# Designing an antibody against a carrier domain-containing protein

The target is a carrier domain-containing protein from a Pyrinomonadaceae bacterium.

Target sequence: MGLDIVELFMAFEERFGIEIPDKDASELYTPRRVTDYVWNKVASEGMTREQVAAIVREVIIEERGITDFSDDSHFVDDMNMD

Starting antibody Fv, with heavy (H:) and light (L:) chains each numbered sequentially: VH: QVQLVQSGAEVKKPGSSVKVSCKASGGSISVKTISWVRQAPGQGLEWMGWILSLLDNENYAQKFQGRVIITADESSNTAYMELNSLKSEDTAVYYCAKIRGLQIIGGRITTPGYMAIWGQGTMVTVSS VL: DIVLTQTPLSLPVSLGDQASISCRSSQSVLHSNGNNYLHWYLQKPGQSPKLLIYKASNRFSGVPDRFSGSGSGTDFTLKISRVEAEDLGVYFCSQSLRPSGITFGAGTKLELK

In silico complex, binder last:
């Protein structure tokens, strides 16, 4: 994974207090996939999928400074992350 | 190009209230996570509180509990801080700041991060 | 409350000097996640504070590499390897270990001799 992607996933791990092994992270190349993965880990803690999705979006905006993306935007191909 | 733009200076009488606005502009910042800090003339920084509007969660410094109300209006991308029962000691510059690096476990902030981007400040003068 | 004590409160320098500012915390700010929630801000004259260093040692975007932060637990240091005119102002440390108790040091004024 490139530096942008590593930094982004470290930010997700920190925000949600979870671990995302590199093996799993390689499958999580859109905001939707990240949201589903994270929600699977935190749903039992009382978070809704909608709350997780909103937080995932906020982390991406904070780390990359971009807002012109959808849940299906590819981090590498559509959002220019390395 | 991300900015927090605050409302203009205000002069208030003791016992009144003030409501300072903080509008995020540039499109890449939200007011969902905002902290408020004040600075009396010639003095240091004093944290007032923060809001996490995504979870209807807010926290206030004990000193301001019961006098401060922090809110966010996401449709206008504007946060607000209201301070009631003003005293001359409340004369200060009031800052909003965007929080980053916070941690949320079990639907609650466990660490409120750091203040990454600050507004320009709003001078509030309380005098008879 | 976690009290932050900065030393010195005033630091007169010549341009080109190395400067060192200490921040001591009354309680450890090392979180169980391994991060130290201790941050450094610079307030230049007439300006709002700006973030320099977050989580003890991480430089914020656009901060020159002459700024470095170090320390863990209760003892933290901000260093400026060669002071420039744009570095003058008041430096604040801050801790954010818990959601209910963000605090600041009293500040260190970096000023010309």
């Amino acid at each position: 994974m490139g530096l942008d992607i590593v930094e982004l996933f470290m930010a997700f791990e920190e925000r949600f207090g979870i671990e995302i092994p590199d093996k799993d992270a390689s499958e999580l190349y859109t905001p939707r996939r990240v949201t589903d993965y994270v929600w699977n880990k935190v749903a039992s803690e009382g978070m809704t999928r909608e709350q997780v999705a909103a937080i995932v979006r906020e982390v991406i905006i904070e780390e990359r400074g971009i807002t012109d993306f959808s849940d299906d935007s590819h981090f590498v191909d559509d959002m220019n992350m390395d | 190009q991300v900015q927090l733009v605050q409302s203009g200076a205000e002069v208030k009488k003791p016992g009144s209230s003030v409501k300072v606005s903080c509008k995020a502009s540039g499109g890449s910042i939200s007011v969902k996570t905002i902290s408020w800090v004040r600075q009396a003339p010639g003095q240091g920084l004093e944290w007032m509180g923060w809001i996490l509007s995504l979870l209807d969660n807010e926290n206030y410094a004990q000193k301001f509990q019961g006098r401060v109300i922090i809110t966010a209006d996401e449709s206008s991308n504007t946060a607000y801080m209201e301070l009631n029962s003003l005293k001359s000691e409340d004369t200060a510059v009031y800052y909003c700041a965007k929080i980053r690096g916070l941690q949320i476990i079990g639907g609650r902030i466990t660490t409120p991060g750091y203040m990454a981007i600050w507004g320009q400040g709003t001078m509030v003068t309380v005098s008879s | 409350d976690i009290v932050l004590t900065q030393t010195p409160l005033s630091l007169p320098v010549s341009l080109g000097d190395q400067a060192s500012i200490s921040c001591r915390s009354s309680q450890s700010v090392l979180h169980s996640n391994g991060n130290n929630y201790l941050h450094w801000y610079l307030q230049k004259p007439g300006q709002s504070p700006k973030l320099l260093i977050y989580k003890a040692s991480n430089r914020f975007s656009g901060v020159p590499d002459r700024f470095s932060g170090s320390g863990s637990g209760t003892d933290f240091t901000l260093k400026i390897s060669r002071v420039e005119a744009e570095d003058l102002g008041v430096y604040f440390c801050s801790q954010s270990l818990r959601p209910s108790g963000i605090t600041f040091g009293a500040g260190t004024k970096l000023e010309l001799k």

All structures and effects on binding described here come from a model, and none has been measured.

## CDR-H2 and CDR-H3 on the target's helices

The first variant combines H:L52F in CDR-H2 with H:M115F in CDR-H3 and is predicted to strengthen binding. H:Leu52 makes no steady contact, whereas the larger phenylalanine packs against Ile55 of the target (target residues carry no prefix). H:Leu55 also reaches Ile55, H:Leu54 meets Glu58, and H:Lys98 gains a salt bridge to Glu62. Neither side chain at H:115 has a steady contact with the target. Covering a hydrophobic helix residue with an aromatic ring is a plausible source of the gain, but the changes are not tested separately. Both enter the baseline, the best design so far, against which each new variant is judged.

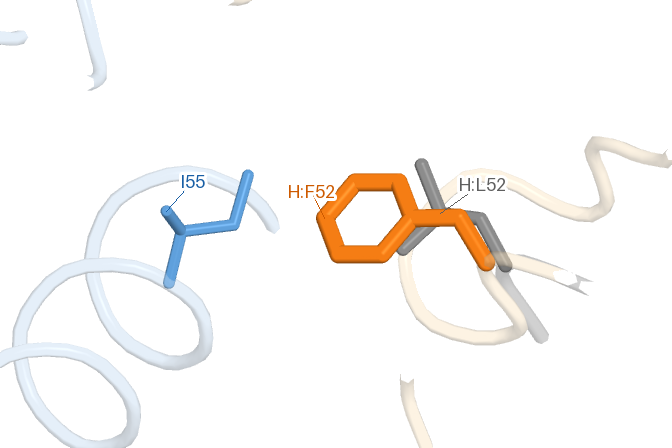
H:L52F beside Ile55, with the old side chain in gray, the new one in orange and the target in blue. In every panel, a dashed line is a polar contact in that particular model; only those that persist from model to model count as bonds in the text.

H:Q103H, in CDR-H3, is computed to be unfavorable. H:Gln103 hydrogen bonds to the backbone of Glu14 and rests against the loop residue Gly17. Histidine packs on both but loses the hydrogen bond, perhaps because its ring cannot place a donor where the flexible amide does. A new hydrogen bond from L:Tyr37 to Glu14 does not make up the difference, and glutamine stays.

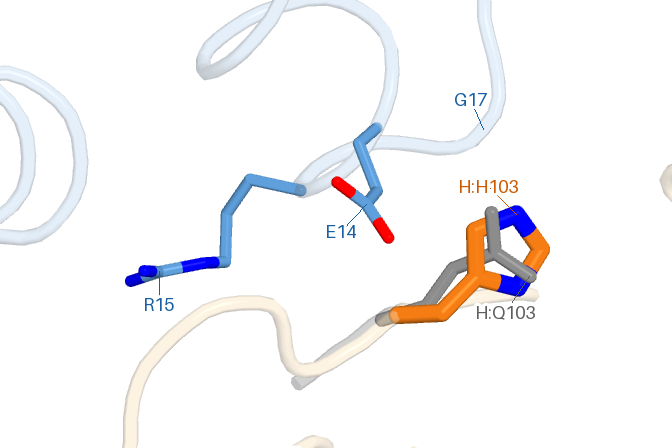
H:Q103H with target residues Glu14, Arg15 and Gly17.

The calculation favors H:G101I, also in CDR-H3. Glycine only grazes Glu14 and Arg15, while isoleucine packs against Arg15 and hydrogen bonds to it through its own backbone. Arginine has a long aliphatic stem, which probably offers a good surface for a hydrophobic side chain. The pose adjusts as well: H:Leu54 trades Glu58 for packing and a backbone hydrogen bond at Gln51, L:Asn35 bonds to Glu14, and H:Ser28 and H:Ser30 let go of Gly65 and Glu58, respectively. H:Ile101 joins the baseline.

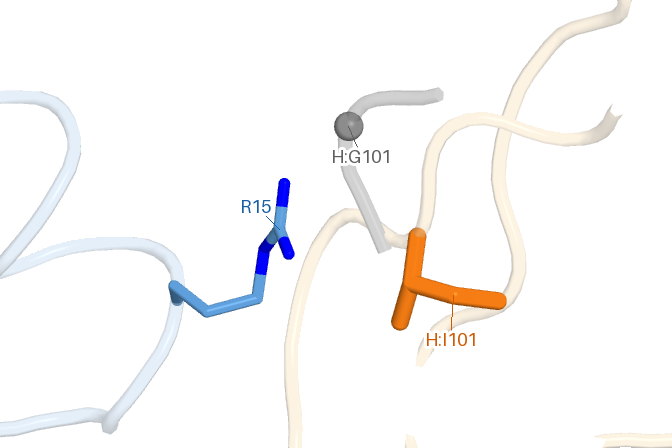
H:G101I next to Arg15, with the previous binder laid onto the new pose.

Together, H:L54R and H:L55I in CDR-H2 are predicted to weaken binding greatly. In the baseline, H:Leu54 lies across Gln51, Ala54 and Ile55, and H:Leu55 leans on Gln51. The model cannot place the variant with confidence, so its contacts are unknown. A charged arginine may suit this largely nonpolar patch poorly, although the β-branched isoleucine could also contribute. Both leucines are kept.

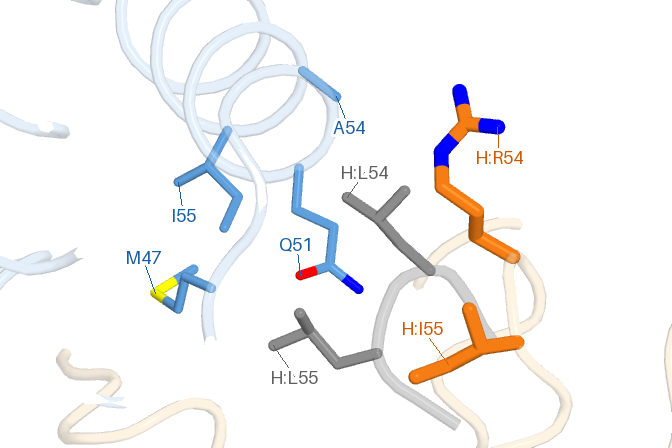
H:L54R and H:L55I laid onto the baseline pose, near Met47, Gln51, Ala54 and Ile55.

## The loops facing target residues Glu14 to Gly17

Pairing H:I101Q with L:N33D, in CDR-L1, is strongly disfavored by the calculation. Again no reliable pose emerges. Glutamine replaces the hydrophobic group that lies on Arg15, and aspartate puts a negative charge where L:Asn33 brushes the acidic Glu14. Poorer packing and charge repulsion are both reasonable explanations, and this variant cannot distinguish them. Neither change is adopted.

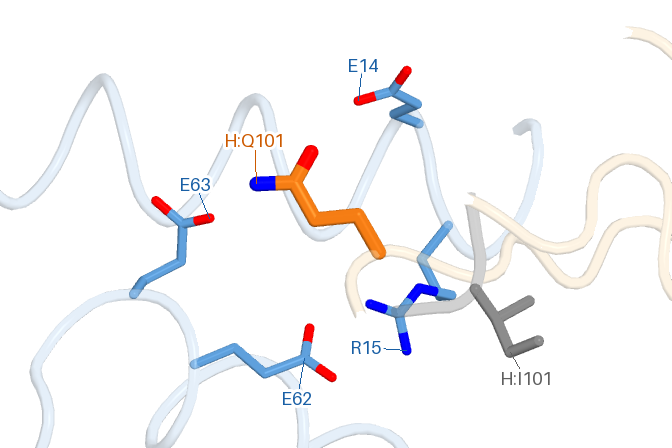
H:I101Q laid onto the baseline pose, with Glu14, Arg15, Glu62 and Glu63.

H:Q103K is computed to be highly unfavorable. Lysine preserves the hydrogen bond to the Glu14 backbone, so that bond alone is not enough. The visible losses lie elsewhere: H:Leu54 no longer packs on Gln51 or Ile55, and L:Tyr37 no longer packs on Glu14. A longer, charged side chain near Arg15 may shift how the antibody sits, though the local contacts do not account for so large a penalty. The baseline retains glutamine.

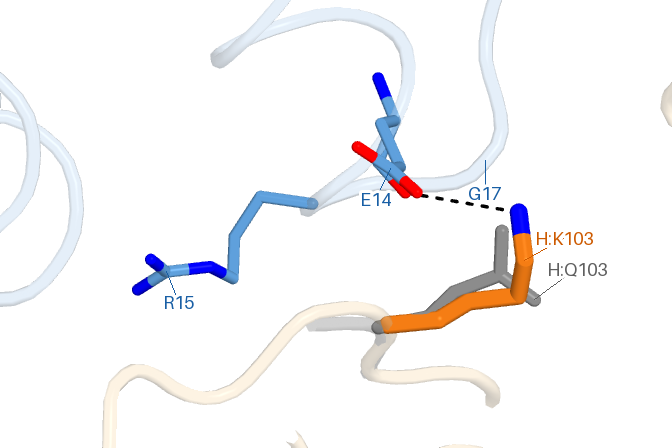
H:Q103K with Glu14, Arg15 and Gly17.

With H:I101L, predicted binding is essentially unchanged. Leucine reproduces both the packing on Arg15 and the backbone hydrogen bond. Farther away, H:Lys98 gains a salt bridge to Glu62, while H:Ser28 leaves Thr67 and H:Ile104 leaves Met47. The position seems to need an aliphatic group of about this size, with little regard for where it branches. Isoleucine remains in place.

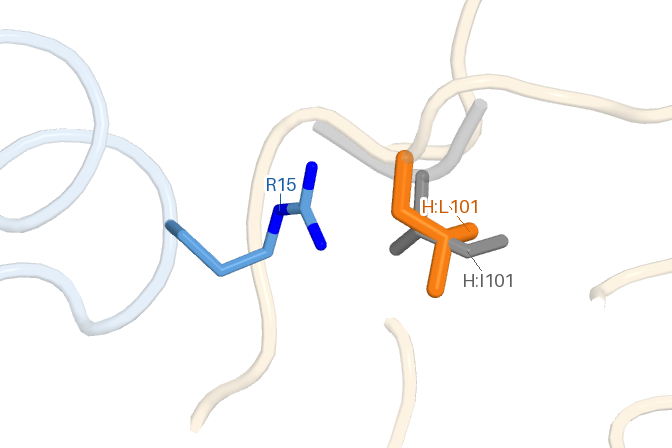
H:I101L against Arg15.

Farther along CDR-H3, H:I105P is predicted to weaken binding. H:Ile105 packs against Gly17, whereas proline only skims Arg15, Phe16 and Gly17. Nearby, H:Gln103 exchanges its hydrogen bond to the Glu14 backbone for simple packing, and H:Leu54 loses its packing on Gln51 and Ile55. Proline restricts the backbone and has less reach, so it may reshape the loop as well as uncovering Gly17. The change is dropped.

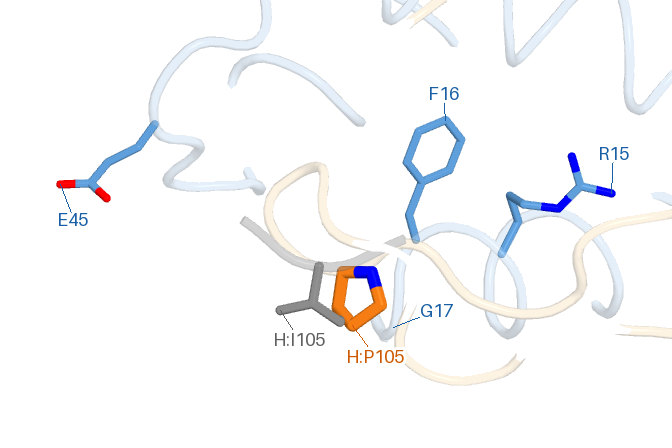
H:I105P with Arg15, Phe16, Gly17 and Glu45.

The calculation disfavors the combination of H:I105L and H:G106A. Leucine makes only glancing contact with Phe16, Gly17 and Glu45 in place of isoleucine's packing on Gly17. Alanine keeps the backbone hydrogen bond that H:Gly106 makes to Glu45. In CDR-H2, H:Leu55 gains packing on Ile55 and H:Leu54 loses it on Gln51. The cost could come from leucine's different shape or from a methyl group that restricts the loop at H:106. The baseline is unchanged.

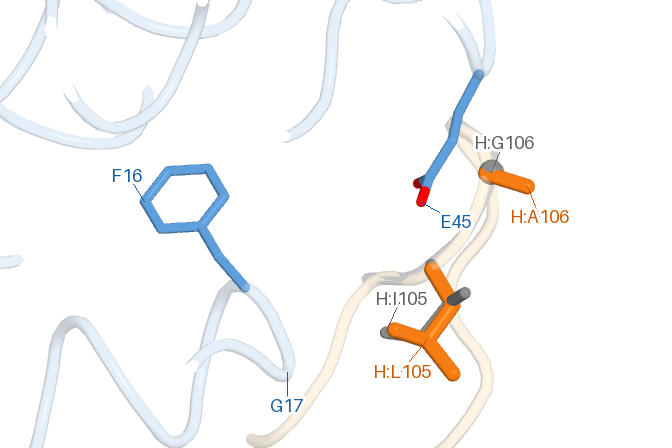
H:I105L and H:G106A near Phe16, Gly17 and Glu45.

## The heavy chain around target residues Gln51 and Arg15

H:L55A, in CDR-H2, is computed to be about neutral. Alanine scarcely reaches Gln51, on which leucine packs. The backbone hydrogen bond from H:Leu54 to Gln51 also disappears, as does the contact of H:Ile104 with Met47. That these losses cost so little suggests that the side chain at H:55 contributes little in this baseline. With nothing gained, leucine is retained.

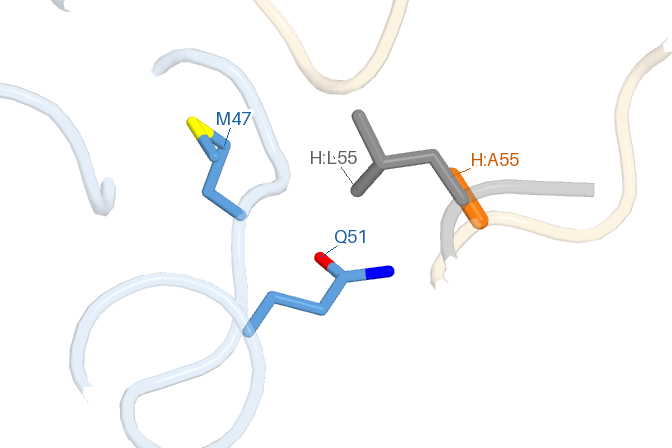
H:L55A beside Met47 and Gln51.

H:Q103Y is predicted to weaken binding sharply. Tyrosine packs on Gly17 but gives up the hydrogen bond to the Glu14 backbone. Its neighbor H:Ile104 comes away from Met47 and Ile55, and H:Leu54 from Gln51, although H:Arg100 gains a salt bridge to Glu62. The bulky ring may displace the loop. Taken with histidine and lysine, the result suggests that this site prefers a slim, neutral hydrogen-bond donor, and glutamine stays.

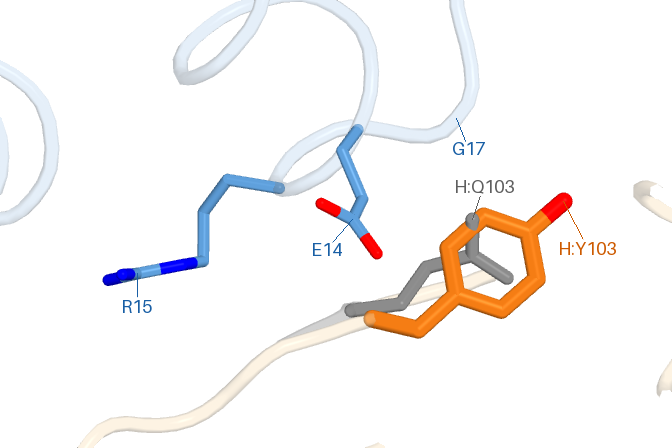
H:Q103Y with Glu14, Arg15 and Gly17.

H:L102G, in CDR-H3, is strongly favored by the calculation. H:Leu102 forms a backbone-to-backbone hydrogen bond with Arg15, while glycine hardly touches Glu14 or Arg15. Elsewhere, H:Leu55 gains packing on Met47 and H:Lys98 a salt bridge to Glu62. Packing is lost between H:Ser28 and Thr67, H:Ile104 and Met47, and L:Tyr37 and Glu14. These exchanges do not explain so large a gain. Glycine can adopt backbone angles that are costly for other residues, so it may relieve strain between the contact residues H:Ile101 and H:Gln103. This variant becomes the baseline.

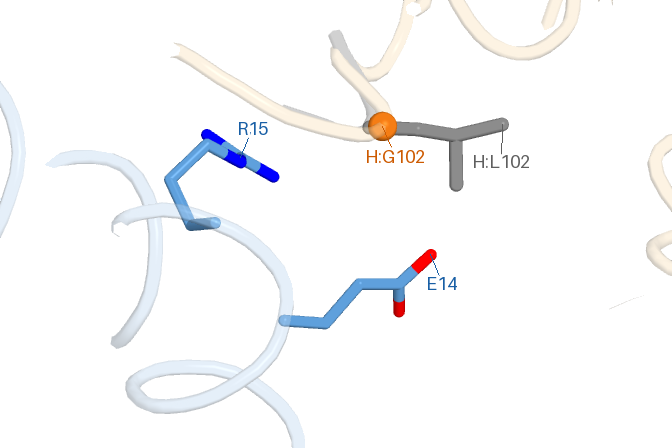
H:L102G near Glu14 and Arg15.

The pair H:I104V and H:I105F is computed to be very unfavorable. H:Ile104 packs on both Arg15 and Ile55, linking separate helical stretches of the target. The shorter valine keeps the backbone-to-backbone hydrogen bond with Arg15 but packs on Met47 instead. Phenylalanine lies against Glu45, which H:Ile105 only grazes in this baseline. H:Thr33 gains a hydrogen bond to Glu58 and H:Phe52 packs on Ile55, but H:Leu54 loses its packing on Gln51 and Ile55, and H:Leu55 leaves Met47. Either a shortened link at H:104 or added bulk at H:105 could be responsible. Both isoleucines are kept.

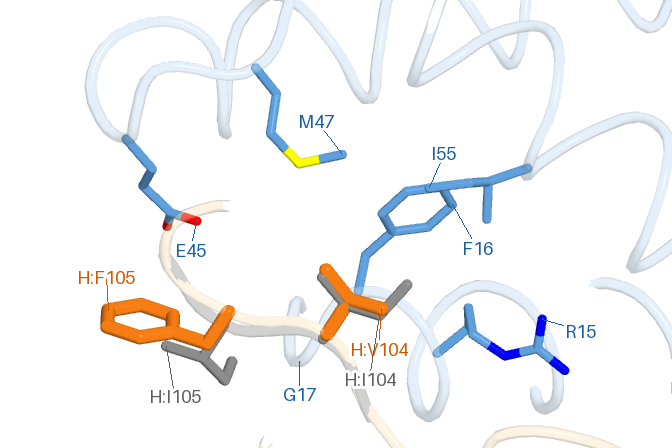
H:I104V and H:I105F among Arg15, Phe16, Gly17, Glu45, Met47 and Ile55.

Combining H:V31W in CDR-H1 with H:G102Y is predicted to weaken binding substantially. Tryptophan, like valine, barely reaches Ala54 and Glu58. Tyrosine packs on Glu14 and restores the backbone hydrogen bond with Arg15. H:Arg100 trades its hydrogen bond to the Glu62 backbone for salt bridges to Glu62 and Glu63, but comes close to the positive charge of Arg15. The outcome fits a preference for glycine at H:102, though tryptophan may share the cost. Neither change is carried forward.

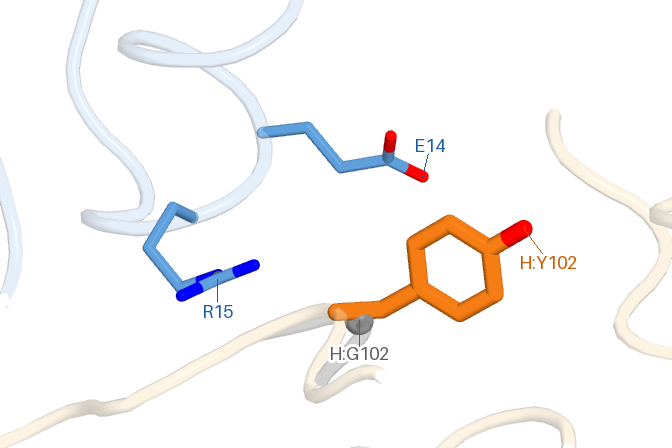
H:G102Y with Glu14 and Arg15.

## The light chain at target residue Glu14

The calculation strongly disfavors L:Y37V in CDR-L1 combined with L:K55R in CDR-L2. In the baseline, L:Tyr37 hydrogen bonds to Glu14, and L:Lys55 both packs against it and forms a salt bridge. Valine has no hydroxyl and makes no steady contact, while arginine keeps the salt bridge without the packing. H:Leu55 also leaves Met47, and H:Lys98 loses Glu62. A positive charge alone appears insufficient at Glu14, but the penalty cannot be divided between the changes. Tyrosine and lysine stay.

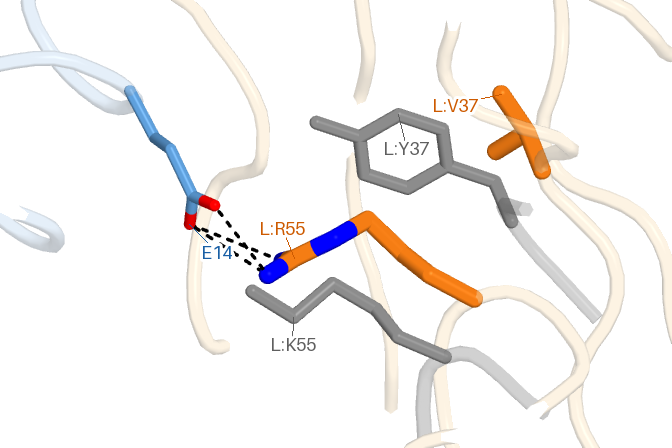
L:Y37V and L:K55R around Glu14.

L:K55W is computed to be strongly unfavorable. Tryptophan packs on Glu14 but cannot form a salt bridge, and the hydrogen bond from L:Tyr37 is lost too. H:Arg100 gains a salt bridge to Glu63 while approaching the like-charged Arg15, and H:Leu54 stops packing on Gln51. Leaving the Glu14 carboxylate without these partners is the likely cost, so lysine is retained.

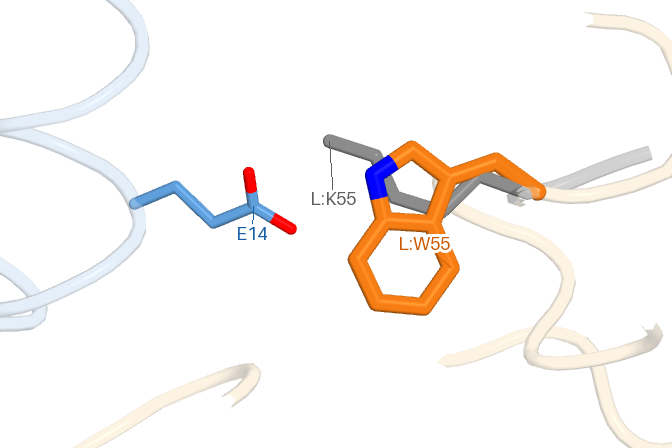
L:K55W against Glu14.

## What the target asks of a binder

The best design carries H:L52F, H:G101I, H:L102G and H:M115F. It has a confidently modeled interface and is predicted to bind much more strongly than the starting antibody.

Final sequence: VH: QVQLVQSGAEVKKPGSSVKVSCKASGGSISVKTISWVRQAPGQGLEWMGWIFSLLDNENYAQKFQGRVIITADESSNTAYMELNSLKSEDTAVYYCAKIRIGQIIGGRITTPGYFAIWGQGTMVTVSS VL: DIVLTQTPLSLPVSLGDQASISCRSSQSVLHSNGNNYLHWYLQKPGQSPKLLIYKASNRFSGVPDRFSGSGSGTDFTLKISRVEAEDLGVYFCSQSLRPSGITFGAGTKLELK

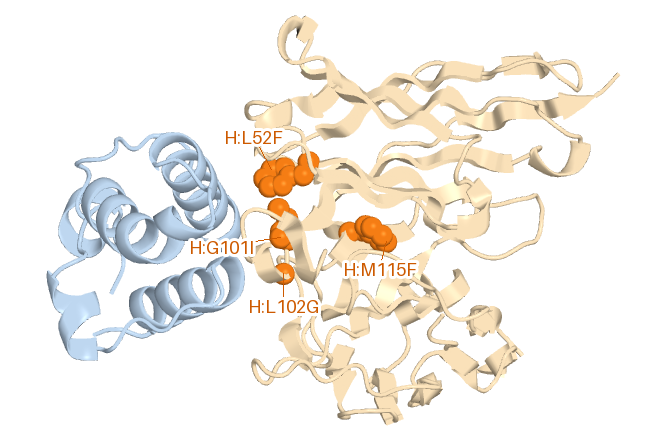
The whole final complex, with the target in pale blue, the binder in pale orange and the side chains that differ from the start as orange spheres.

Around Arg15, the predictions favor a CDR-H3 that combines aliphatic packing with backbone hydrogen bonds. Isoleucine or leucine suits H:101, glycine is preferred at H:102, and glutamine at H:103 reaches the Glu14 backbone. H:Ile104 spans Arg15 and Ile55, no tested variant improves on H:Ile105, and H:Gly106 bonds through its backbone to Glu45.

On the patch formed by Gln51, Ala54 and Ile55, the modeled interface rests on the nonpolar H:Leu54, while H:55 tolerates alanine in the baseline where it is tested. H:Phe52 and H:Phe115 are favored as a pair, although neither is among the final design's main contacts. The acidic residues take charged or polar partners: L:Lys55 and L:Tyr37 at Glu14, H:Lys98 at Glu58 and Glu62, and H:Arg100 at the Glu62 backbone.

The predictions argue against rings or a positive charge at H:103, proline at H:105, and stripping Glu14 of its partners. Paired changes also suggest caution with a charge at H:54, a polar residue at H:101, an acid at L:33, bulk at H:102 and a shorter side chain at H:104.